The target is a cupin domain-containing protein from Pseudomonadota.

Target sequence: MRAEVLLKTSASWDGKAYAAYPKGKPELTLLKITIPPHTNLPWHTHPMPNAAYVLSGSLTVEKKADGLQKPLRTGDTLPEMVGETHRGFTGDEAVELLVFYAGSPGMALSHPAD

Starting minibinder: QRESPATYLMRMMMAYTEVWKALRGDEELREEAYRLFVRYERRLLELGRRSGNEDDEREARRILREFKREAERLVRRARRRR

Here is the predicted structure of the unmutated complex.
Amino acid sequence: MRAEVLLKTSASWDGKAYAAYPKGKPELTLLKITIPPHTNLPWHTHPMPNAAYVLSGSLTVEKKADGLQKPLRTGDTLPEMVGETHRGFTGDEAVELLVFYAGSPGMALSHPAD
Amino acid sequence: QRESPATYLMRMMMAYTEVWKALRGDEELREEAYRLFVRYERRLLELGRRSGNEDDEREARRILREFKREAERLVRRARRRR
């Protein structure tokens, strides 16, 4: 039997501390998302802690406020920002992700941003 | 090849983004748009929790169309308030 720590953090990838889990009853969502090559996702935020794991391919995440980028490839994890505007984009490779959201009933997983 | 209801969530997020932009400066209507999106997002996620099939994809398309129709009403209200 073997265990590996893939993610253990109290802060998002940009170094900002997470504030709290949502109030109310928990509602967990796990998505498997495939993003084609040459795709720019819209700018958005998340209202709850969430984390990604790259199953295959590559993705770059960009923080709008300062342009900071985080490239990801197969096997990487991403503790995503809460309340901060960001987007993901792909180059020549598609990406396949698992994304876990620690939400609550009545909350959207994402919210558009300007 | 069938598309899962979760794929339609990505399309709905793109549509919602356009509505959000069209409602710039109207916080009341942006709040209404958010509540609308939350309801439709939940419908798509519940549908996607089941295994996808032709009936599920047709339902996902209907959910997306309904969201777009309701969201357009909010945009028309914003235009009339100008």

All structures and binding outcomes here are computational predictions, not measurements.

The first mutant changes binder threonine 17 to glycine, arginine 24 to lysine and arginine 30 to isoleucine. Thr17 rests on target Pro112, and both arginines form salt bridges with target Asp114. Predicted complex stability is about unchanged, so the starting design remains the current lead. Lys24 keeps its bridge, Gly17 only grazes the proline and Ile30 loses contact, suggesting that the Arg30 bridge is dispensable.

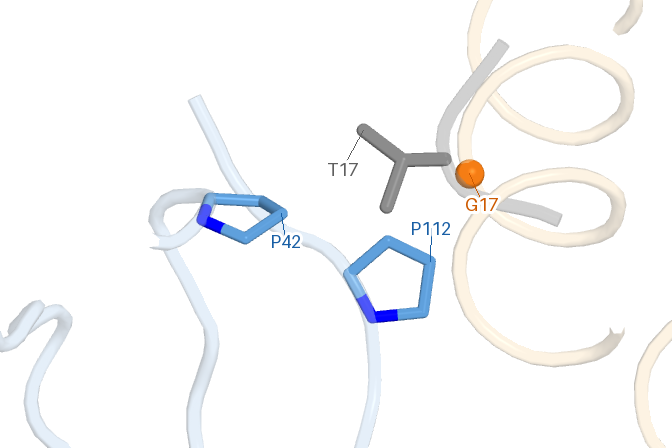
Threonine 17 to glycine near target Pro42 and Pro112, with the old side chain gray, the new residue orange and the target blue. The close-ups each come from a single predicted structure, whose polar contacts are dashed; the text goes by what most predictions agree on, which may be fewer bonds.

Next come arginine 30 to methionine, arginine 42 to histidine and leucine 45 to glutamine, at helix 2 positions that touch target Asp114, Glu27 and Leu109, respectively. Predicted affinity falls sharply. Both salt bridges and most of the leucine packing disappear, although binder Leu9 gains target Leu31. Since losing Arg30 is tolerated in the first mutant, positions 42 and 45 are the likelier causes.

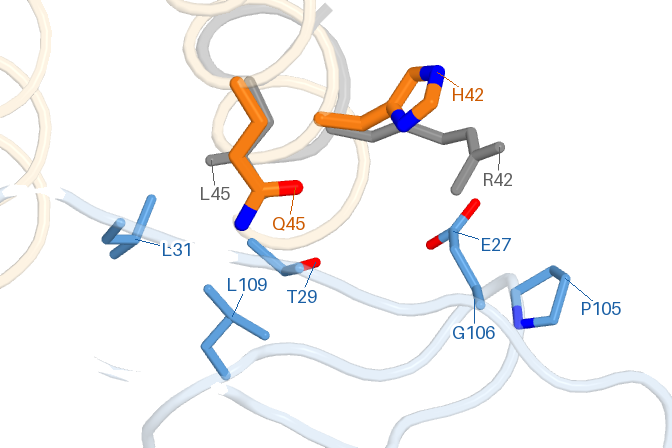
Leucine 45 to glutamine and arginine 42 to histidine near target Glu27, Thr29 and Leu109.

Tyrosine 16 to leucine, arginine 24 to tyrosine and glutamate 41 to lysine are tried together. Tyr16 touches target Pro112, Arg24 pairs with target Asp114, and Glu41 lies against target Ala108 and Leu109, hydrogen-bonding to the latter's backbone. Binding is expected to weaken greatly. No reliable pose emerges, but lysine plausibly cannot replace glutamate as a hydrogen-bond acceptor.

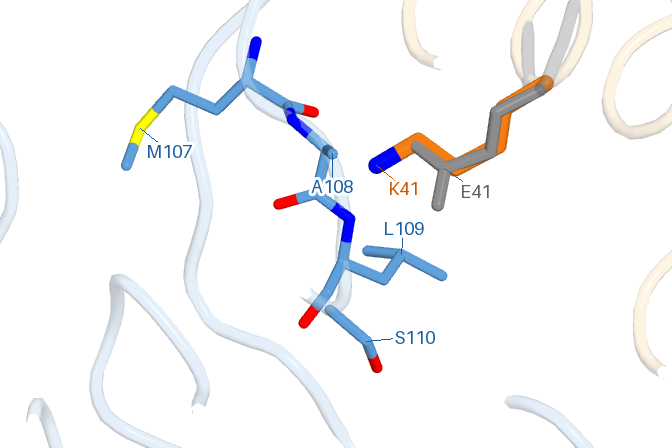
Glutamate 41 to lysine, overlaid on the earlier pose, near target Ala108 and Leu109.

Methionine 13 to phenylalanine alters a helix 1 residue lying against target Ser110, His111 and Pro112. The substitution seems to help predicted binding, and this mutant becomes the current lead. Phe13 keeps those contacts and adds target Pro42 and His44, probably because its broad ring spans both target loops.

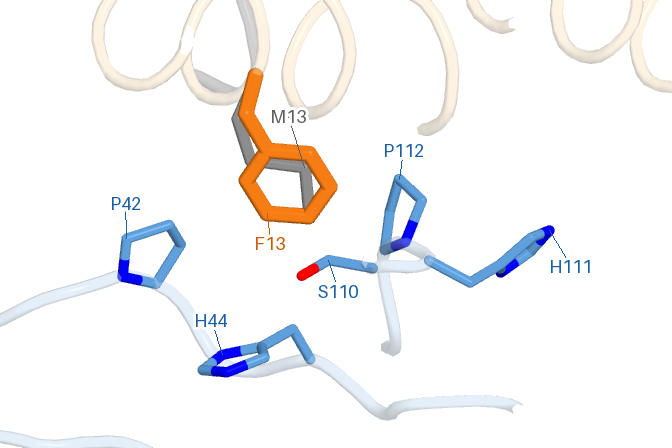
Methionine 13 to phenylalanine among target Pro42, His44, Ser110, His111 and Pro112.

The next mutant combines threonine 17 to tyrosine, arginine 24 to lysine and tyrosine 34 to alanine. Thr17 grazes target Pro42 and Pro112, Arg24 pairs with target Asp114, and Tyr34 contacts target Ala108 and His111, hydrogen-bonding to the alanine's backbone. Computationally, it binds comparably to the current lead. Tyr17 settles on both prolines, perhaps offsetting the loss of the Tyr34 contacts, both bridges to target Asp114 and binder Trp20's contact with target His111.

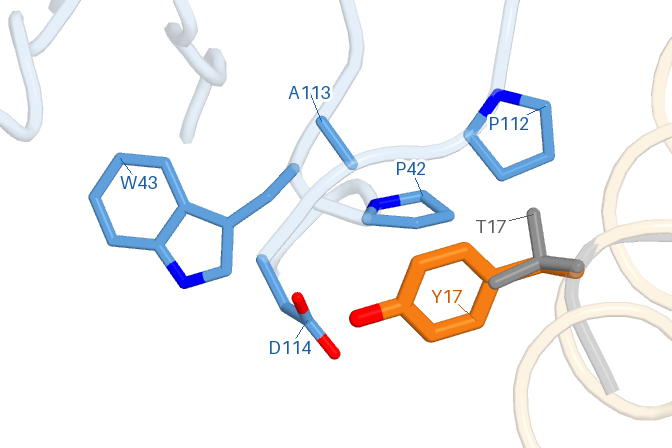
Threonine 17 to tyrosine near target Pro42 and Pro112.

Alanine 78 to tyrosine changes a helix 3 position with no steady target contact. The modelled complex is about as stable as before. Tyr78 also finds no partner, and binder Arg30 loses its bridge to target Asp114 at no apparent cost.

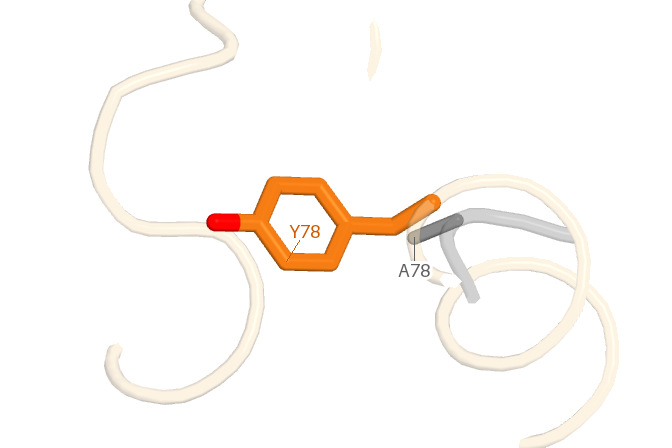
Alanine 78 to tyrosine, with no target residue nearby.

Arginine 11 to lysine, tyrosine 34 to histidine and glutamate 57 to arginine follow. Of the old residues, only Tyr34 engages the target, at Ala108 and His111. Predicted affinity increases, making this the current lead. His34 only brushes those partners, binder Thr17 gains target Pro42, and binder Val38 loses target Ala108. These contacts do not readily explain the gain, and no substitution can be credited alone.

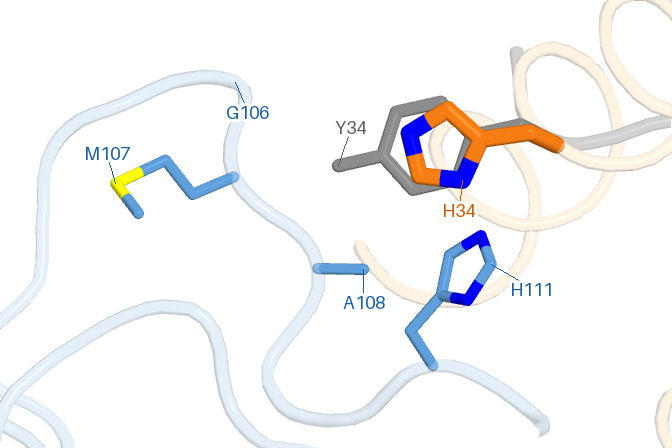
Tyrosine 34 to histidine near target Ala108 and His111.

Another mutant carries phenylalanine 13 to tyrosine, phenylalanine 37 to tyrosine and glutamate 41 to isoleucine. Phe13 spans the two target loops, Phe37 covers target Ala108, and Glu41 bonds to the backbone of target Leu109. Binding is predicted to become far weaker. The pose is uncertain; burying new hydroxyls or removing the hydrogen bond could be responsible.

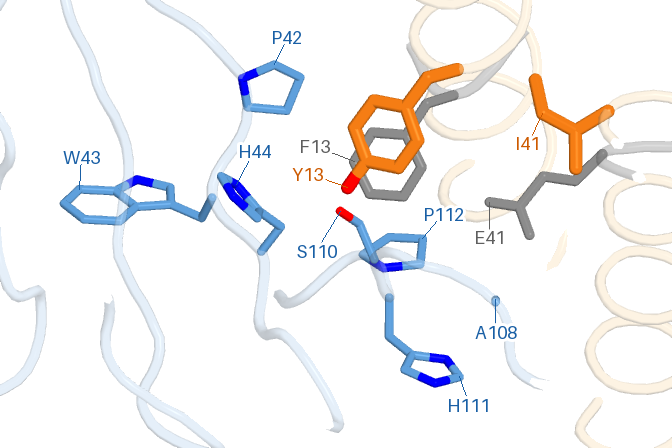
Phenylalanine 13 to tyrosine and glutamate 41 to isoleucine near target His44, Ala108 and Ser110.

Phenylalanine 13 to aspartate, phenylalanine 37 to tryptophan and leucine 45 to isoleucine alter the loop-spanning ring and the contacts with target Ala108 and Leu109. The combination seems to hurt predicted binding badly. The binder cannot be placed reliably, though a charge replacing the ring is a plausible cause.

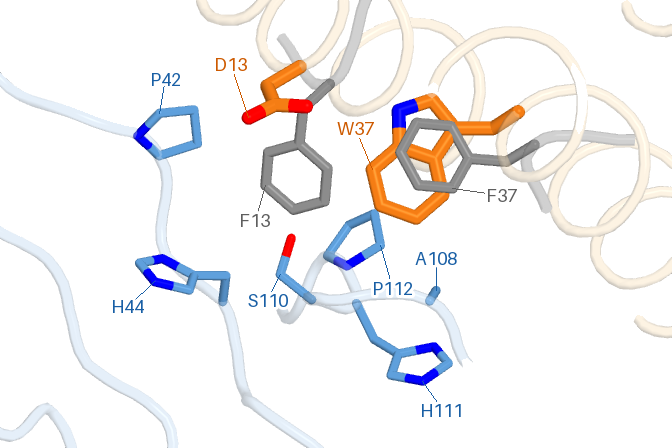
Phenylalanine 13 to aspartate and phenylalanine 37 to tryptophan near target His44, Ala108 and Pro112.

Tyrosine 8 to arginine, arginine 49 to alanine and serine 51 to glycine involve no residue in steady contact with the target. Computationally, this mutant binds more favorably than the current lead and replaces it. The new residues make no steady contacts either, so any benefit may be indirect, perhaps through the binder loop containing Gly51.

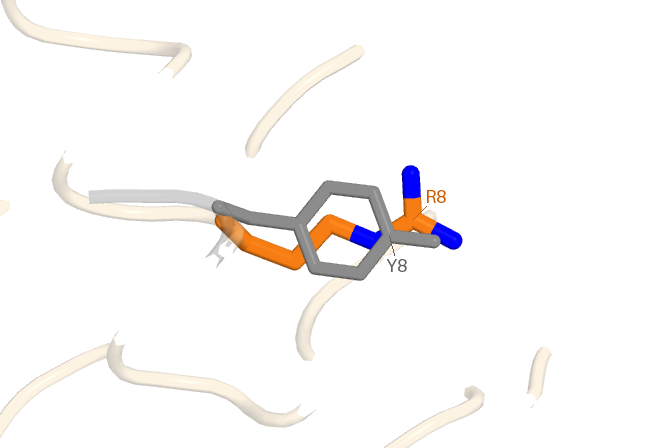
Tyrosine 8 to arginine, with no target residue nearby.

Next are phenylalanine 13 to aspartate, methionine 14 to asparagine and arginine 42 to lysine. Phe13 and Met14 share target Pro42, while binder Arg42 pairs with target Glu27. The modelled complex is strongly destabilized. Asp13 only grazes target Ser110, Asn14 scarcely reaches the proline, and Lys42 forms no bridge. Nonpolar packing probably matters, and positive charge alone seems insufficient to hold the salt bridge.

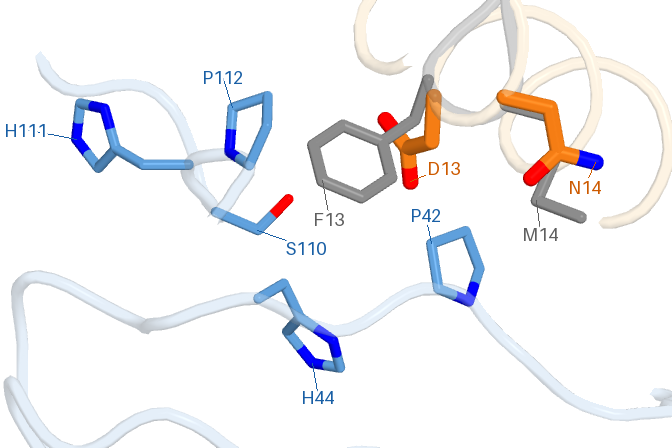
Phenylalanine 13 to aspartate and methionine 14 to asparagine near target Pro42, His44 and Ser110.

Valine 38 to leucine, glutamate 41 to isoleucine and arginine 42 to lysine change residues that meet target Gly106, Ala108, Leu109 and Glu27. Predicted affinity drops steeply. Leu38 shifts to target Ala108 and binder Met10 gains target Leu41, but binder positions 37, 41, 42 and 45 lose their contacts. The two polar interactions may hold helix 2 in place.

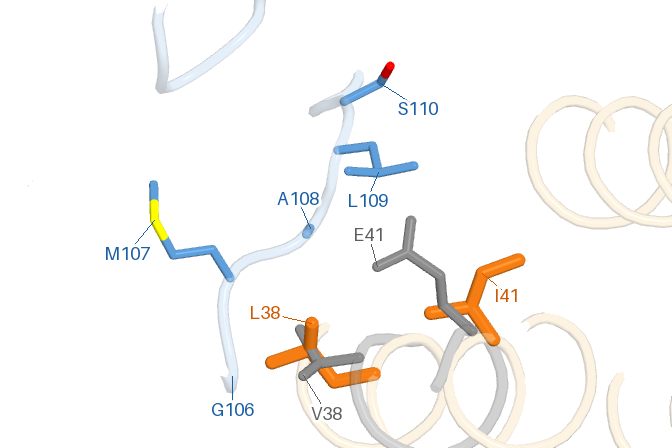
Valine 38 to leucine and glutamate 41 to isoleucine near target Gly106, Ala108 and Leu109.

Phenylalanine 13 to threonine, phenylalanine 37 to leucine and arginine 42 to glutamine replace the loop-spanning ring and the partners of target Ala108 and Glu27. Binding is expected to weaken severely. All three new residues merely skim the target, probably being too short, and binder Arg24's added contact with target Asp114 does not compensate.

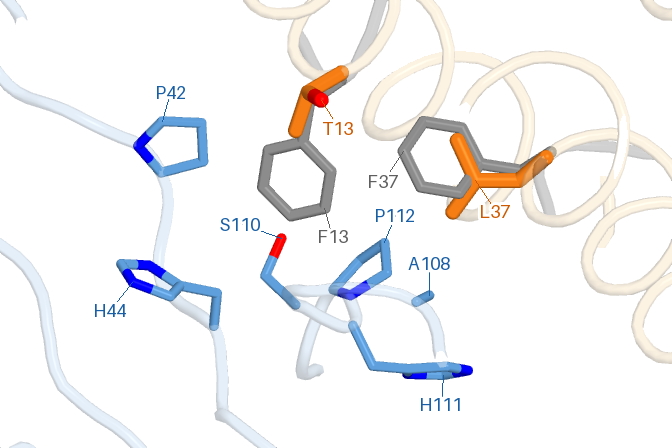
Phenylalanine 13 to threonine and phenylalanine 37 to leucine near target Ala108 and Ser110.

Phenylalanine 13 to leucine, glutamate 41 to aspartate and leucine 45 to valine affect the same ring and both partners of target Leu109. In the prediction, these substitutions seem very harmful. No dependable pose results. Each preserves nonpolar character or charge while shortening the side chain, which suggests that reach matters.

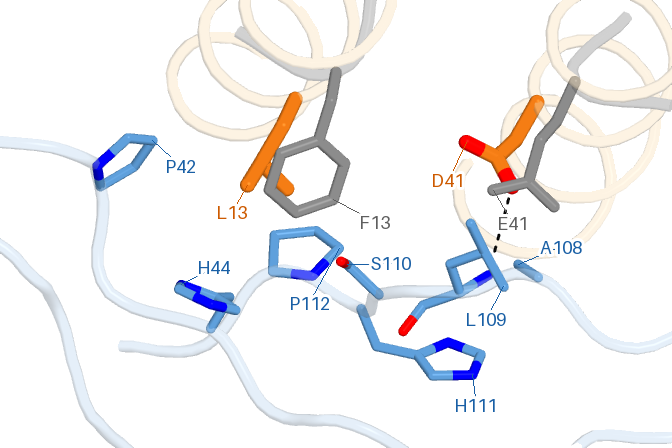
Phenylalanine 13 to leucine and glutamate 41 to aspartate near target His44, Leu109 and Pro112.

Methionine 10 to isoleucine accompanies phenylalanine 13 to asparagine and glutamate 41 to alanine. Met10 grazes target Ile33, while Phe13 and Glu41 engage the target loops. Computed binding is far less favorable than the current lead's. The pose is unresolved, but losing both the ring and the backbone hydrogen bond is the likely reason.

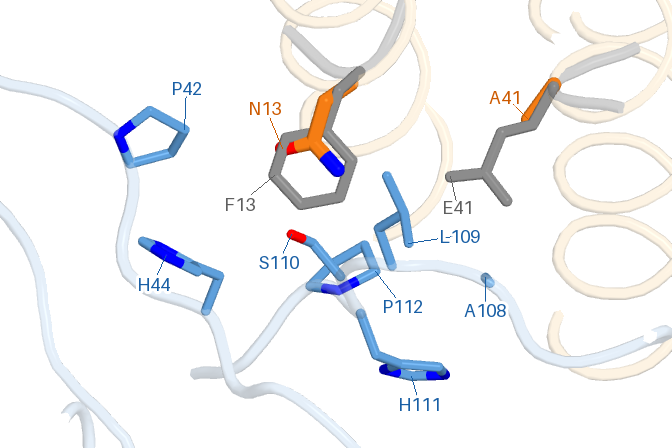
Phenylalanine 13 to asparagine and glutamate 41 to alanine, overlaid on the earlier pose, near target His44 and Leu109.

Histidine 34 to tyrosine comes with glutamate 41 to asparagine and arginine 42 to glutamine. His34 brushes target Ala108 and His111, and the other two hold target Leu109 and Glu27. The predicted complex is much less stable. Tyr34 regains its packing and hydrogen bond, but Asn41 disengages and Gln42 hardly reaches the glutamate, losses that apparently dominate.

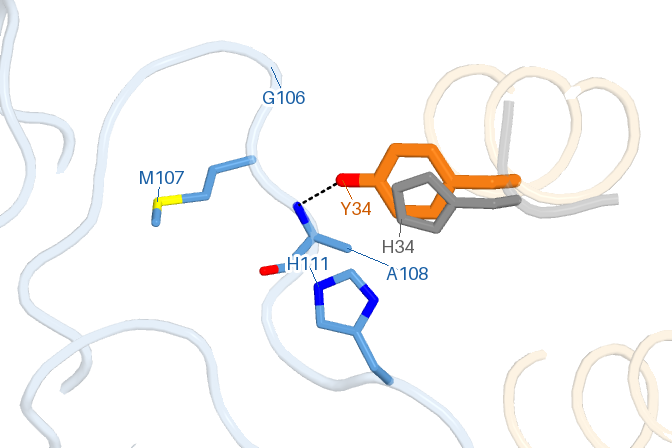
Histidine 34 to tyrosine beside target Ala108 and His111.

Arginine 8 to glutamine changes a residue with no steady target partner. Predicted affinity is essentially unaltered, and the current lead stays. Gln8 has no partner either, so the earlier gain probably does not depend on a positive charge here.

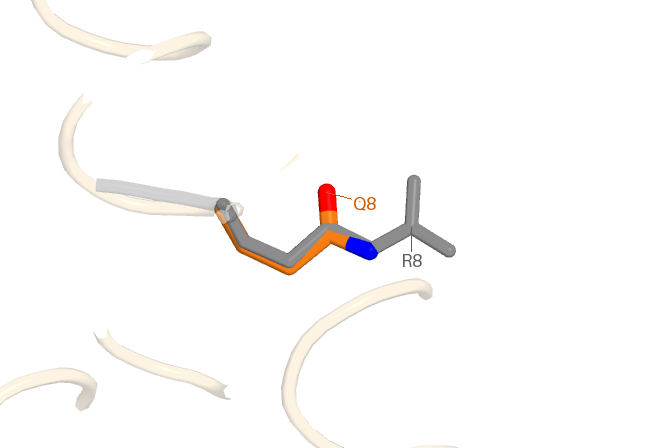
Arginine 8 to glutamine, with no target residue nearby.

Phenylalanine 13 to isoleucine, valine 38 to isoleucine and arginine 42 to valine change the loop-spanning ring and the partners of target Gly106 and Glu27. Binding is predicted to weaken. Ile38 adds target Ala108, but Ile13 only grazes target Ser110, Val42 loses contact, and binder Thr17 leaves target Pro112. The extra packing probably cannot make up for the ring and salt bridge.

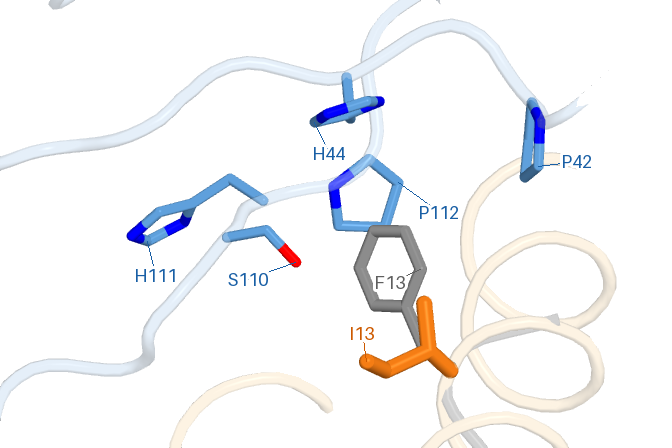
Phenylalanine 13 to isoleucine near target Pro42, Ser110 and Pro112.

The best design carries methionine 13 to phenylalanine; then arginine 11 to lysine, tyrosine 34 to histidine and glutamate 57 to arginine; and then tyrosine 8 to arginine, arginine 49 to alanine and serine 51 to glycine. It is predicted to bind far better than the start, with a confidently modelled interface.

Final sequence: QRESPATRLMKMFMAYTEVWKALRGDEELREEAHRLFVRYERRLLELGARGGNEDDRREARRILREFKREAERLVRRARRRR

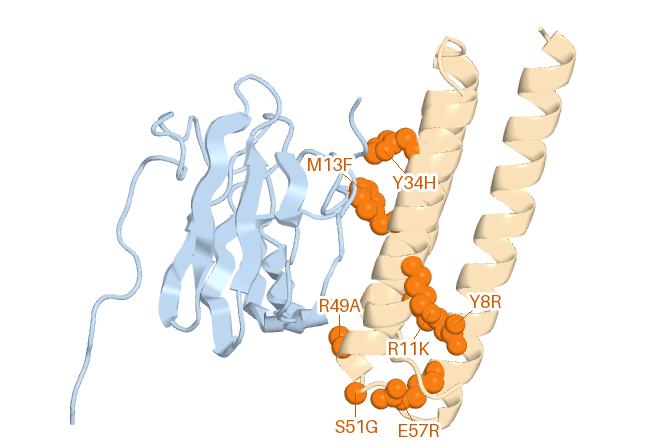
The final complex, with the target pale blue, the binder pale orange and substituted side chains as orange spheres.

The predictions favor a binder that holds the target loop from Gly106 to Pro112 with two helices. On helix 1, they favor phenylalanine at position 13, the only individually demonstrated gain, which also reaches target Pro42 and His44. Binder Met14, Tyr16, Thr17 and Trp20 add packing around target Pro42 and Pro112. On helix 2, they favor Glu41 for the backbone of target Leu109, Arg42 for target Glu27, and nonpolar Phe37, Val38 and Leu45 against target Ala108, Gly106 and Leu109. The bridges to target Asp114 and the hydrogen bond from binder Tyr34 appear optional. Smaller or more polar residues at binder position 13 are best avoided, as are even conservative replacements of Glu41 or Arg42, although that evidence comes entirely from combined substitutions.